An aspartate sits near the end of a leucine-rich helix in a sensor histidine kinase from Bradyrhizobium, a negative charge beside a stretch of greasy side chains. That surface was the target for an 88-residue minibinder. Nothing here was measured: every structure and every effect on binding was computed.

The target: AVDRSSRLVRQLLTIARLDSETVDAPLAPVAVGPILEEIVAATPRHERTTVTIDSSVRAMVLNTNADCLQLALRNLHENAMQYTSEGRVVWMARGNAIAIEDEGPGIPADELDQIGKRFFRGRLRSPVGSGLGLAIVKLALARVGAKLTISNREGRSGTRSELTFDV

The starting binder: SDEEEERLFEKVEEAFEDFLDAREEAIREILRRRGGGGDEEFDEDNLNIDLDEEEEEELAKAMRKPLRRLRRAVHEYERYVRRKRAAQ

This is the structural model for those sequences.
């Protein structure tokens, strides 16, 4: 079995290589639902965690790069599974954004402000996610003109990670 | 715990940090030349920077050495893990 560290290292090299290329990532219509269904089915979860792919995202089609999208979604999902020991994890869409919400402990406010900056410098000690996983997501999204936003859920515990696509 | 695996993983993390630092430095230099005085701001939180073809080639050249170092660190880690699994 391939452990998480080995997979992260391979994904890291893959995306770093692609980031260094001068050729644009090809864009095409990509159905989001099937990608998420495959990711959810392939990712172990704690027995007390439930995972839902909302109908809003299940029907979503994006003009993007399928490999970059899959890489970003997989790493975000794995983070949610790693740091959610119980409760709901929900994939959903709103407008041109895809989001994953969990019912975990959330992120202290002072750490939220630092996440994007510190993750790219490799000093990640937060239980929210590994620095490599989030860095992989940010590089993959950069290739397709998308952005990552991480916040706490309004009025309840848990984290929301949102991918916002241009157009 | 496996101290050698941890050490090699840390080397991958360090090489990746160096890769990101080199990437930021290269982009800052490109933007500085656009503005003639560095008026354009590099957003550390948003890596989505529109570069023209010449600028993309410049970035790719700057990243060749950092990428080579990262690849070497990754291969060293993978070689160790592969040998460890074969011994089990």
């Amino acid at each position: 079995a391939v452990d998480r560290s080995s997979r992260l290292v391979r994904q890291l090299l893959t995306i770093a290589r692609l980031d260094s290329e001068t050729v644009d990532a090809p864009l095409a219509p990509v159905a989001v639902g099937p990608i998420l269904e495959e990711i959810v089915a392939a990712t172990p979860r704690h027995e007390r965690t439930t995972v839902t792919i909302d109908s809003s995202v299940r029907a979503m089609v994006l003009n993007t790069n399928a490999d970059c999208l899959q890489l970003a979604l997989r790493n975000l999902h794995e983070n949610a599974m790693q740091y959610t020991s119980e409760g709901r994890v929900v994939w959903m869409a709103r407008g041109n954004a895809i989001a994953i919400e969990d019912e975990g402990p959330g992120i202290p406010a002072d750490e939220l402000d630092q996440i994007g900056k510190r993750f790219f410098r490799g000093r990640l000690r937060s239980p929210v996610g590994s620095g490599l996983g989030l860095a992989i997501v940010k590089l993959a999204l950069a290739r397709v003109g998308a952005k990552l936003t991480i916040s706490n859920r309004e009025g309840r515990s848990g984290t929301r990670s949102e991918l916002t696509f241009d157009v | 715990s496996d101290e050698e695996e941890e050490r090699l993983f840390e080397k991958v993390e360090e090489a990746f940090e160096d890769f990101l630092d080199a990437r930021e430095e290269a982009i800052r230099e490109i933007l500085r030349r656009r503005g003639g005085g560095g008026d354009e701001e590099f957003d550390e939180d948003n890596l989505n920077i529109d570069l023209d073809e010449e600028e993309e080639e410049e970035l790719a050249k700057a990243m060749r050495k950092p990428l080579r170092r990262l690849r070497r660190a990754v291969h060293e880690y993978e070689r160790y893990v592969r040998r460890k699994r074969a011994a089990q």

The binder met the target with two helices and the loop between them. Each mutant was built on the incumbent, the best design so far, and compared with it.

With threonine in place of Asp45 and methionine in place of Tyr77, the predicted verdict was a large impairment. Asp45, in the binder's loop, had hydrogen-bonded to the backbone of target Lys117, whereas threonine only rested against target Gly116. Methionine kept the tyrosine's contact with target Val9, but the binder as a whole shifted. Either edit could have been responsible.

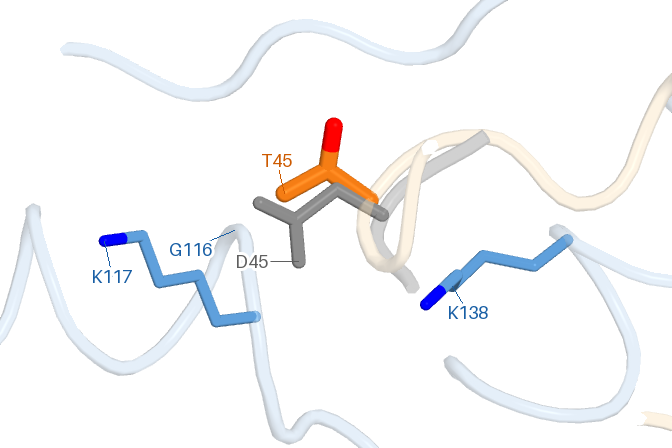
Threonine in place of Asp45 near target Gly116, Lys117 and Lys138, with the old side chain gray, the new one orange and the target blue. Dashes in these pictures mark polar contacts in a single prediction; the discussion ignores those that don't recur across predictions.

The next mutant had leucine in place of Arg23 and isoleucine in place of Arg85, and its modelled binding was far weaker. Arg23, on the binder's first helix, had formed a salt bridge with that aspartate, target Asp19, while leaning on target Leu139. Arg85 had hardly reached the target. No reliable complex emerged, and the missing charge at position 23 was the likelier cause.

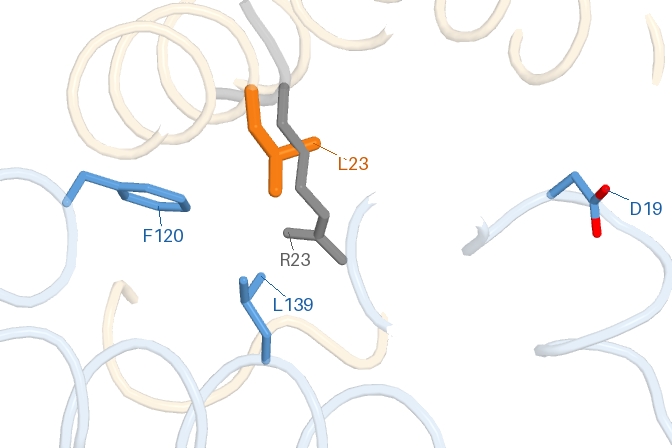
Leucine in place of Arg23, with target Asp19, Phe120 and Leu139.

With isoleucine in place of Phe16 and asparagine in place of Tyr77, the binder's predicted hold loosened drastically. Phe16 had nestled among target Leu12, Leu132, Ala135 and Leu139, a spread that a smaller, branched side chain would struggle to span. The mutant, which also lacked the tyrosine ring against target Val9, could not be placed with confidence.

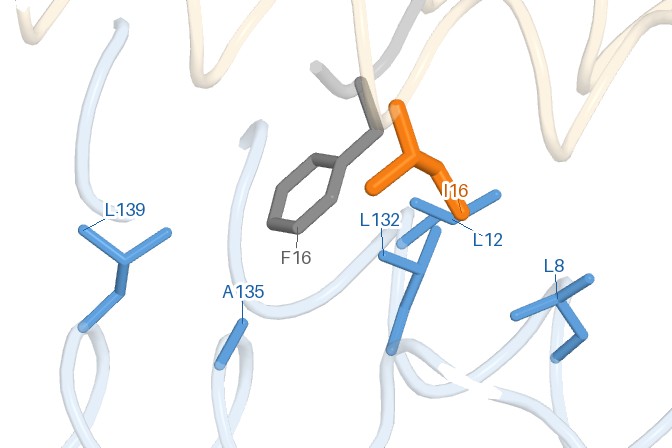
Isoleucine in place of Phe16, with target Leu12, Leu132, Ala135 and Leu139.

Predicted affinity went down with lysine in place of Phe9 and glutamine in place of Ala60. Phe9 had covered target Ser5, Val9 and Leu132, but lysine only skimmed the surface. Glutamine, on the second helix, settled against target Thr22. Binder Arg71 also ended up near target Arg17, so repulsion between the two may have contributed.

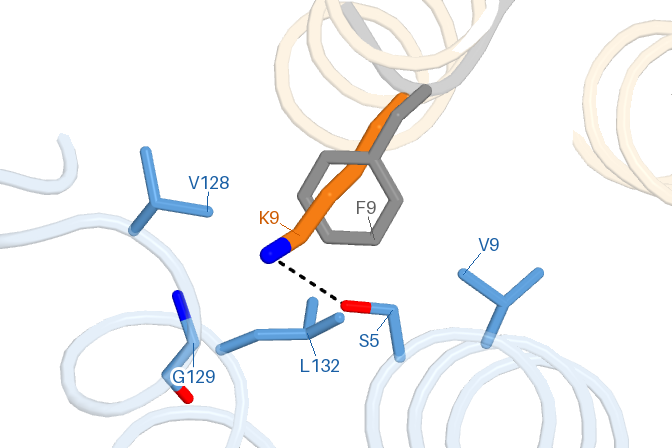
Lysine in place of Phe9, with target Ser5, Val9 and Leu132.

Adding lysine in place of Glu17 and isoleucine in place of Leu47 made little difference to expected binding. Position 17 traded target Arg121 for Gly122. In the loop, isoleucine kept the leucine's contacts with target Lys138 and Leu139 and added Phe120 and Ala142. The extra packing brought no net benefit, and the starting design stayed the incumbent.

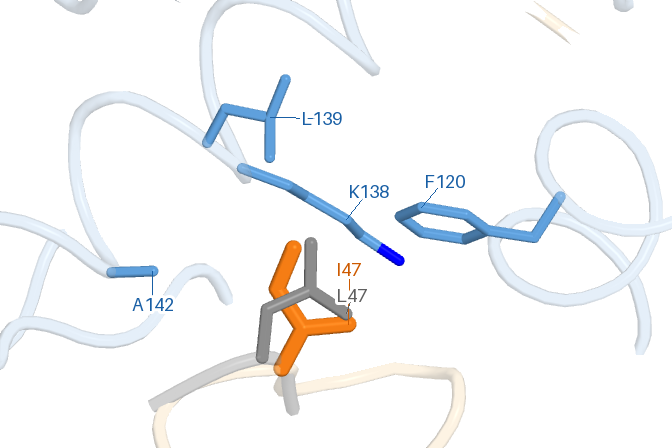
Isoleucine in place of Leu47, with target Phe120, Lys138, Leu139 and Ala142.

Introduced together, valine in place of Phe9 and leucine in place of Glu17 produced a gain in predicted binding. Leucine lay against target Arg121, as the glutamate had, but also reached Leu132, a natural partner for a nonpolar side chain. Valine merely brushed target Ser5, so the ring at position 9 was evidently dispensable in this pairing. Leucine may have compensated by covering target Leu132 itself. Both edits were carried forward.

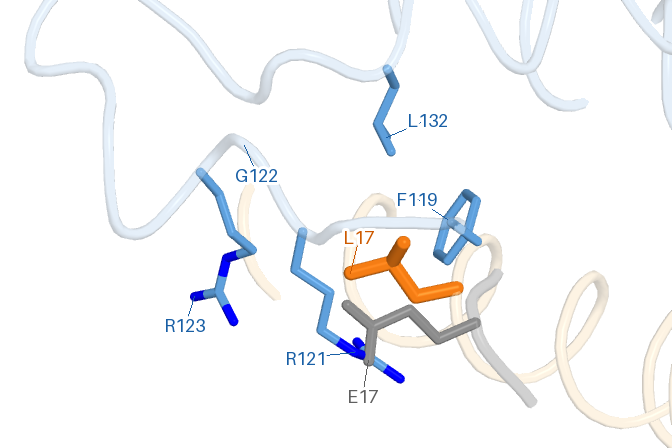
Leucine in place of Glu17, with target Arg121 and Leu132.

For valine in place of Arg23 and valine in place of Glu78, the computed verdict was a severe impairment, and no trustworthy binding arrangement was found. Glu78 had no consistent target contact in the incumbent, so suspicion again fell on the arginine. Valine had neither the length nor the charge to pair with target Asp19.

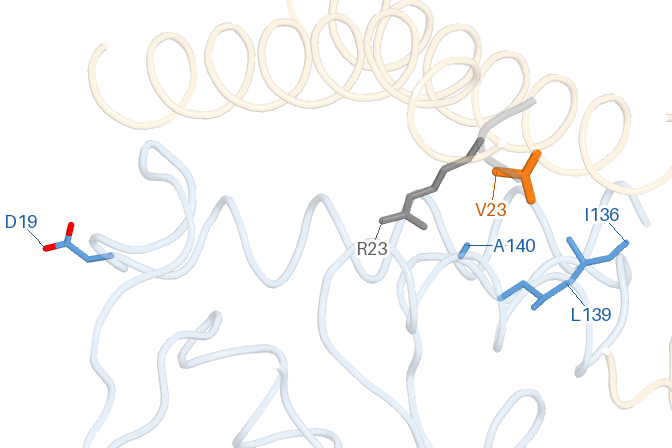
Valine in place of Arg23, with target Asp19 and Leu139.

A mutant with glutamine in place of Asn48 and methionine in place of Val81 was predicted to bind more strongly. Asn48 had simply rested on target Ala142. Glutamine, one carbon longer, kept that contact and hydrogen-bonded to target Lys147 and the backbone of Ala146. Nearby, binder Asp43 gained a salt bridge to Lys147, while binder Asp45 and Asn46 bonded to the backbones of target Lys138 and Leu148. Methionine only grazed target Asp3, so the better-anchored loop seemed the likelier explanation. This became the incumbent.

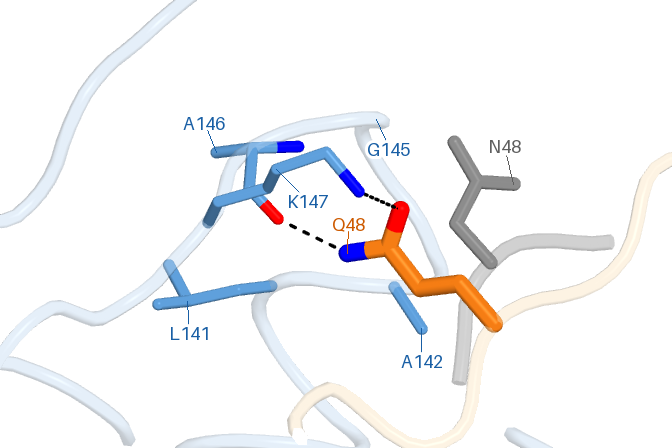
Glutamine in place of Asn48, with target Ala142, Ala146 and Lys147.

With glycine in place of Asp45 and methionine in place of Leu70, the modelled hold loosened sharply. Glycine preserved the backbone hydrogen bond to target Lys138, yet binder Asp43 and Asn46 lost their links to the target's strand, perhaps because the loop grew more flexible. On the second helix, position 70 also left target Leu13 for Leu12 and Ala16.

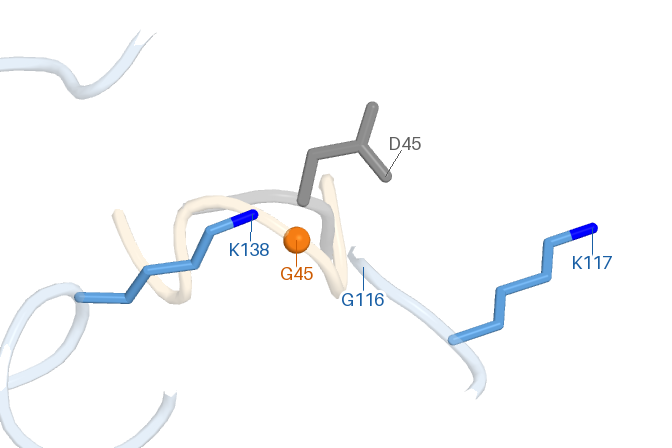
Glycine in place of Asp45, with target Lys117 and Lys138.

Predicted affinity went up with valine in place of Glu57 and glutamate in place of Arg71. Position 57 stayed at the fringe, just touching target Thr22. Arg71 had made only glancing contact with target Leu13, whereas glutamate packed against Leu13 and Arg17 and formed a salt bridge with the latter. Reversing the charge beside a target arginine plausibly drove the gain. Both edits joined the incumbent.

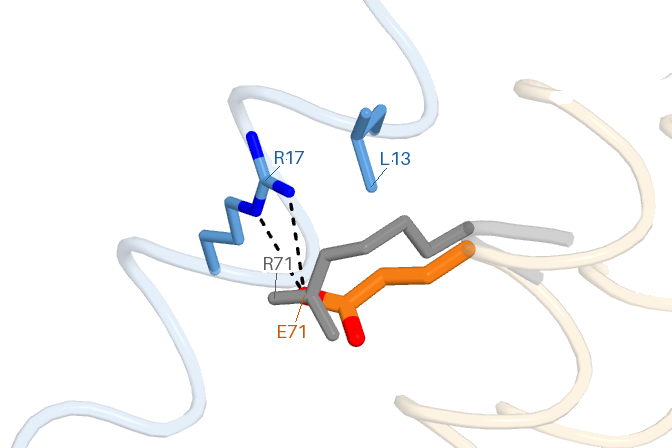
Glutamate in place of Arg71, with target Leu13 and Arg17.

Adding arginine in place of Phe16 and serine in place of Leu67 was expected to make binding much weaker. Phe16 had been sitting among target Leu12, Ile15, Leu132 and Leu139, poor surroundings for a charge, and Leu67 had covered target Ala16 and Arg17. With both hydrophobic side chains gone, the complex could not be modelled reliably.

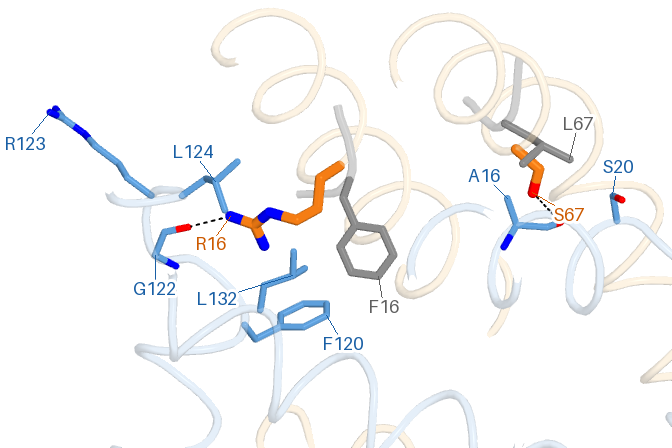
Arginine in place of Phe16 and serine in place of Leu67, with target residues including Ala16, Phe120 and Leu132.

Introduced into the incumbent, leucine in place of Glu13 and methionine in place of Phe19 produced a large loss in predicted binding. The glutamate had packed against target Leu132, but leucine only skirted target Leu12 and Leu124. Methionine still met target Ala16, as the ring had. The binder shifted, pulling its Leu17 off target Leu132 and its Arg23 off Leu139. The contacts did not reveal why it moved.

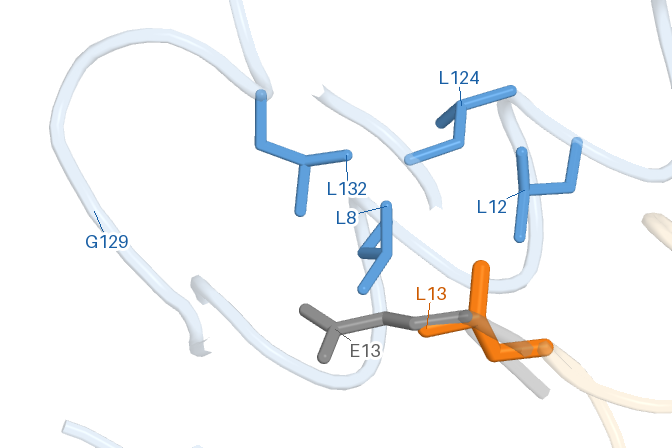
Leucine in place of Glu13, with target Leu12, Leu124 and Leu132.

With glutamine in place of Leu17 and valine in place of Tyr77, the predicted verdict was impairment. Glutamine lay against target Arg121 instead of Leu132. Valine still touched target Val9, but gave up the packing and hydrogen bond that the tyrosine had by now established with target Ser6. Either loss could have mattered.

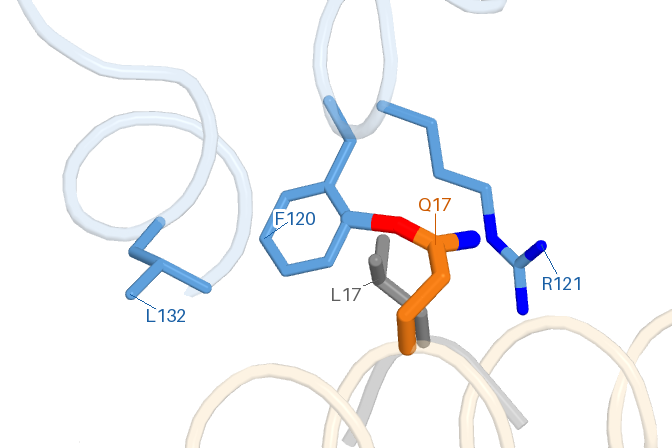
Glutamine in place of Leu17, with target Arg121 and Leu132.

The mutant with valine in place of Phe16 and phenylalanine in place of Leu70 had far weaker computed binding. Of the target residues around the old ring, valine reached only Leu12. The new ring at position 70 spread from target Leu13 onto Leu12 and Ala16, but the binder moved, and its Leu17, Arg23 and Asp45 all lost contacts. Bulk on the second helix apparently could not replace bulk on the first.

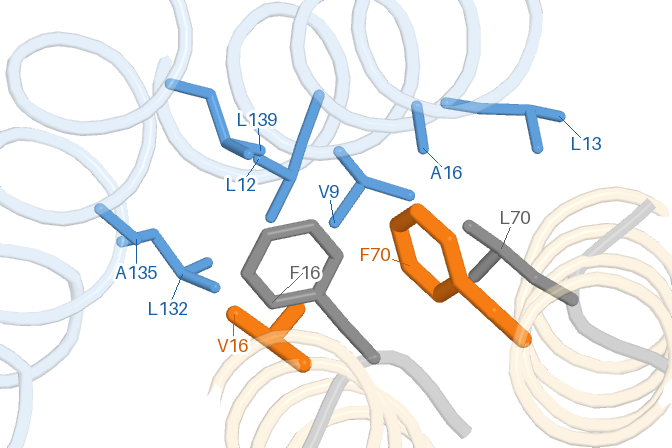
Valine in place of Phe16 and phenylalanine in place of Leu70, with target Leu12, Leu13, Ala16, Leu132 and Leu139.

With histidine in place of Arg23 and histidine in place of Tyr77, the predicted hold loosened greatly. His23 hydrogen-bonded to target Asp19, but without the salt bridge or the contact with Leu139. His77 stayed on target Ser6 and Val9 and moved its hydrogen bond to Ser5. Several of the loop's contacts also disappeared. A shorter, mostly neutral side chain seemed a poor substitute for the arginine.

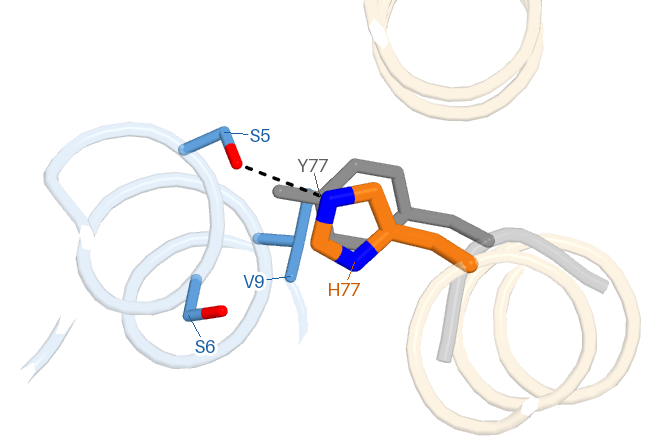
Histidine in place of Tyr77, with target Ser5, Ser6 and Val9.

The best design was therefore the incumbent carrying Val9, Leu17, Gln48, Val57, Glu71 and Met81. It had a confidently modelled interface and was predicted to bind far better than the start.

Its sequence: SDEEEERLVEKVEEAFLDFLDAREEAIREILRRRGGGGDEEFDEDNLQIDLDEEEEVELAKAMRKPLRRLERAVHEYERYMRRKRAAQ

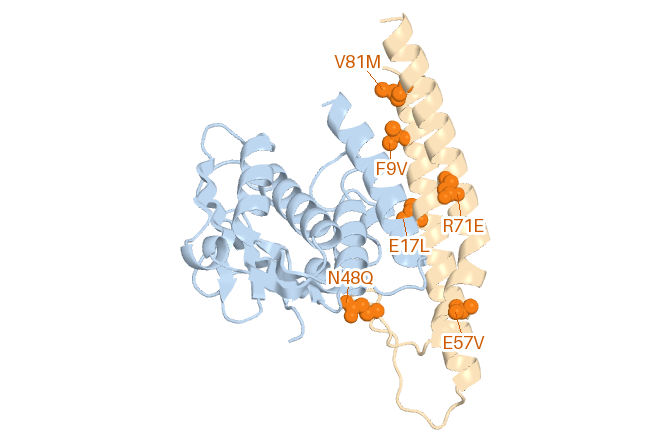
The final complex, with the target pale blue, the binder pale orange and side chains that differ from the start as orange spheres.

Because edits always came in pairs, what this target wants has to be inferred. The predictions favored a hydrophobic center: an aromatic ring at binder position 16 among target Leu12, Ile15, Leu132 and Leu139, leucine at 17 against Leu132, and leucines at 67 and 70 along the target's leucine-rich helix. Around it they favored matched charges, with arginine at 23 for target Asp19 and glutamate at 71 for target Arg17. Tyrosine at 77 suited target Ser6 and Val9. In the loop, aspartates at 43 and 45 faced target lysines, and glutamine at 48 reached the target's backbone.

The predictions argued against shrinking or charging binder Phe16, neutralizing Arg23, or replacing Asp45 or Tyr77, since every mutant that did so fared worse. Extra contacts alone were no guarantee: the favored edits added suitable partners while leaving those anchors in place.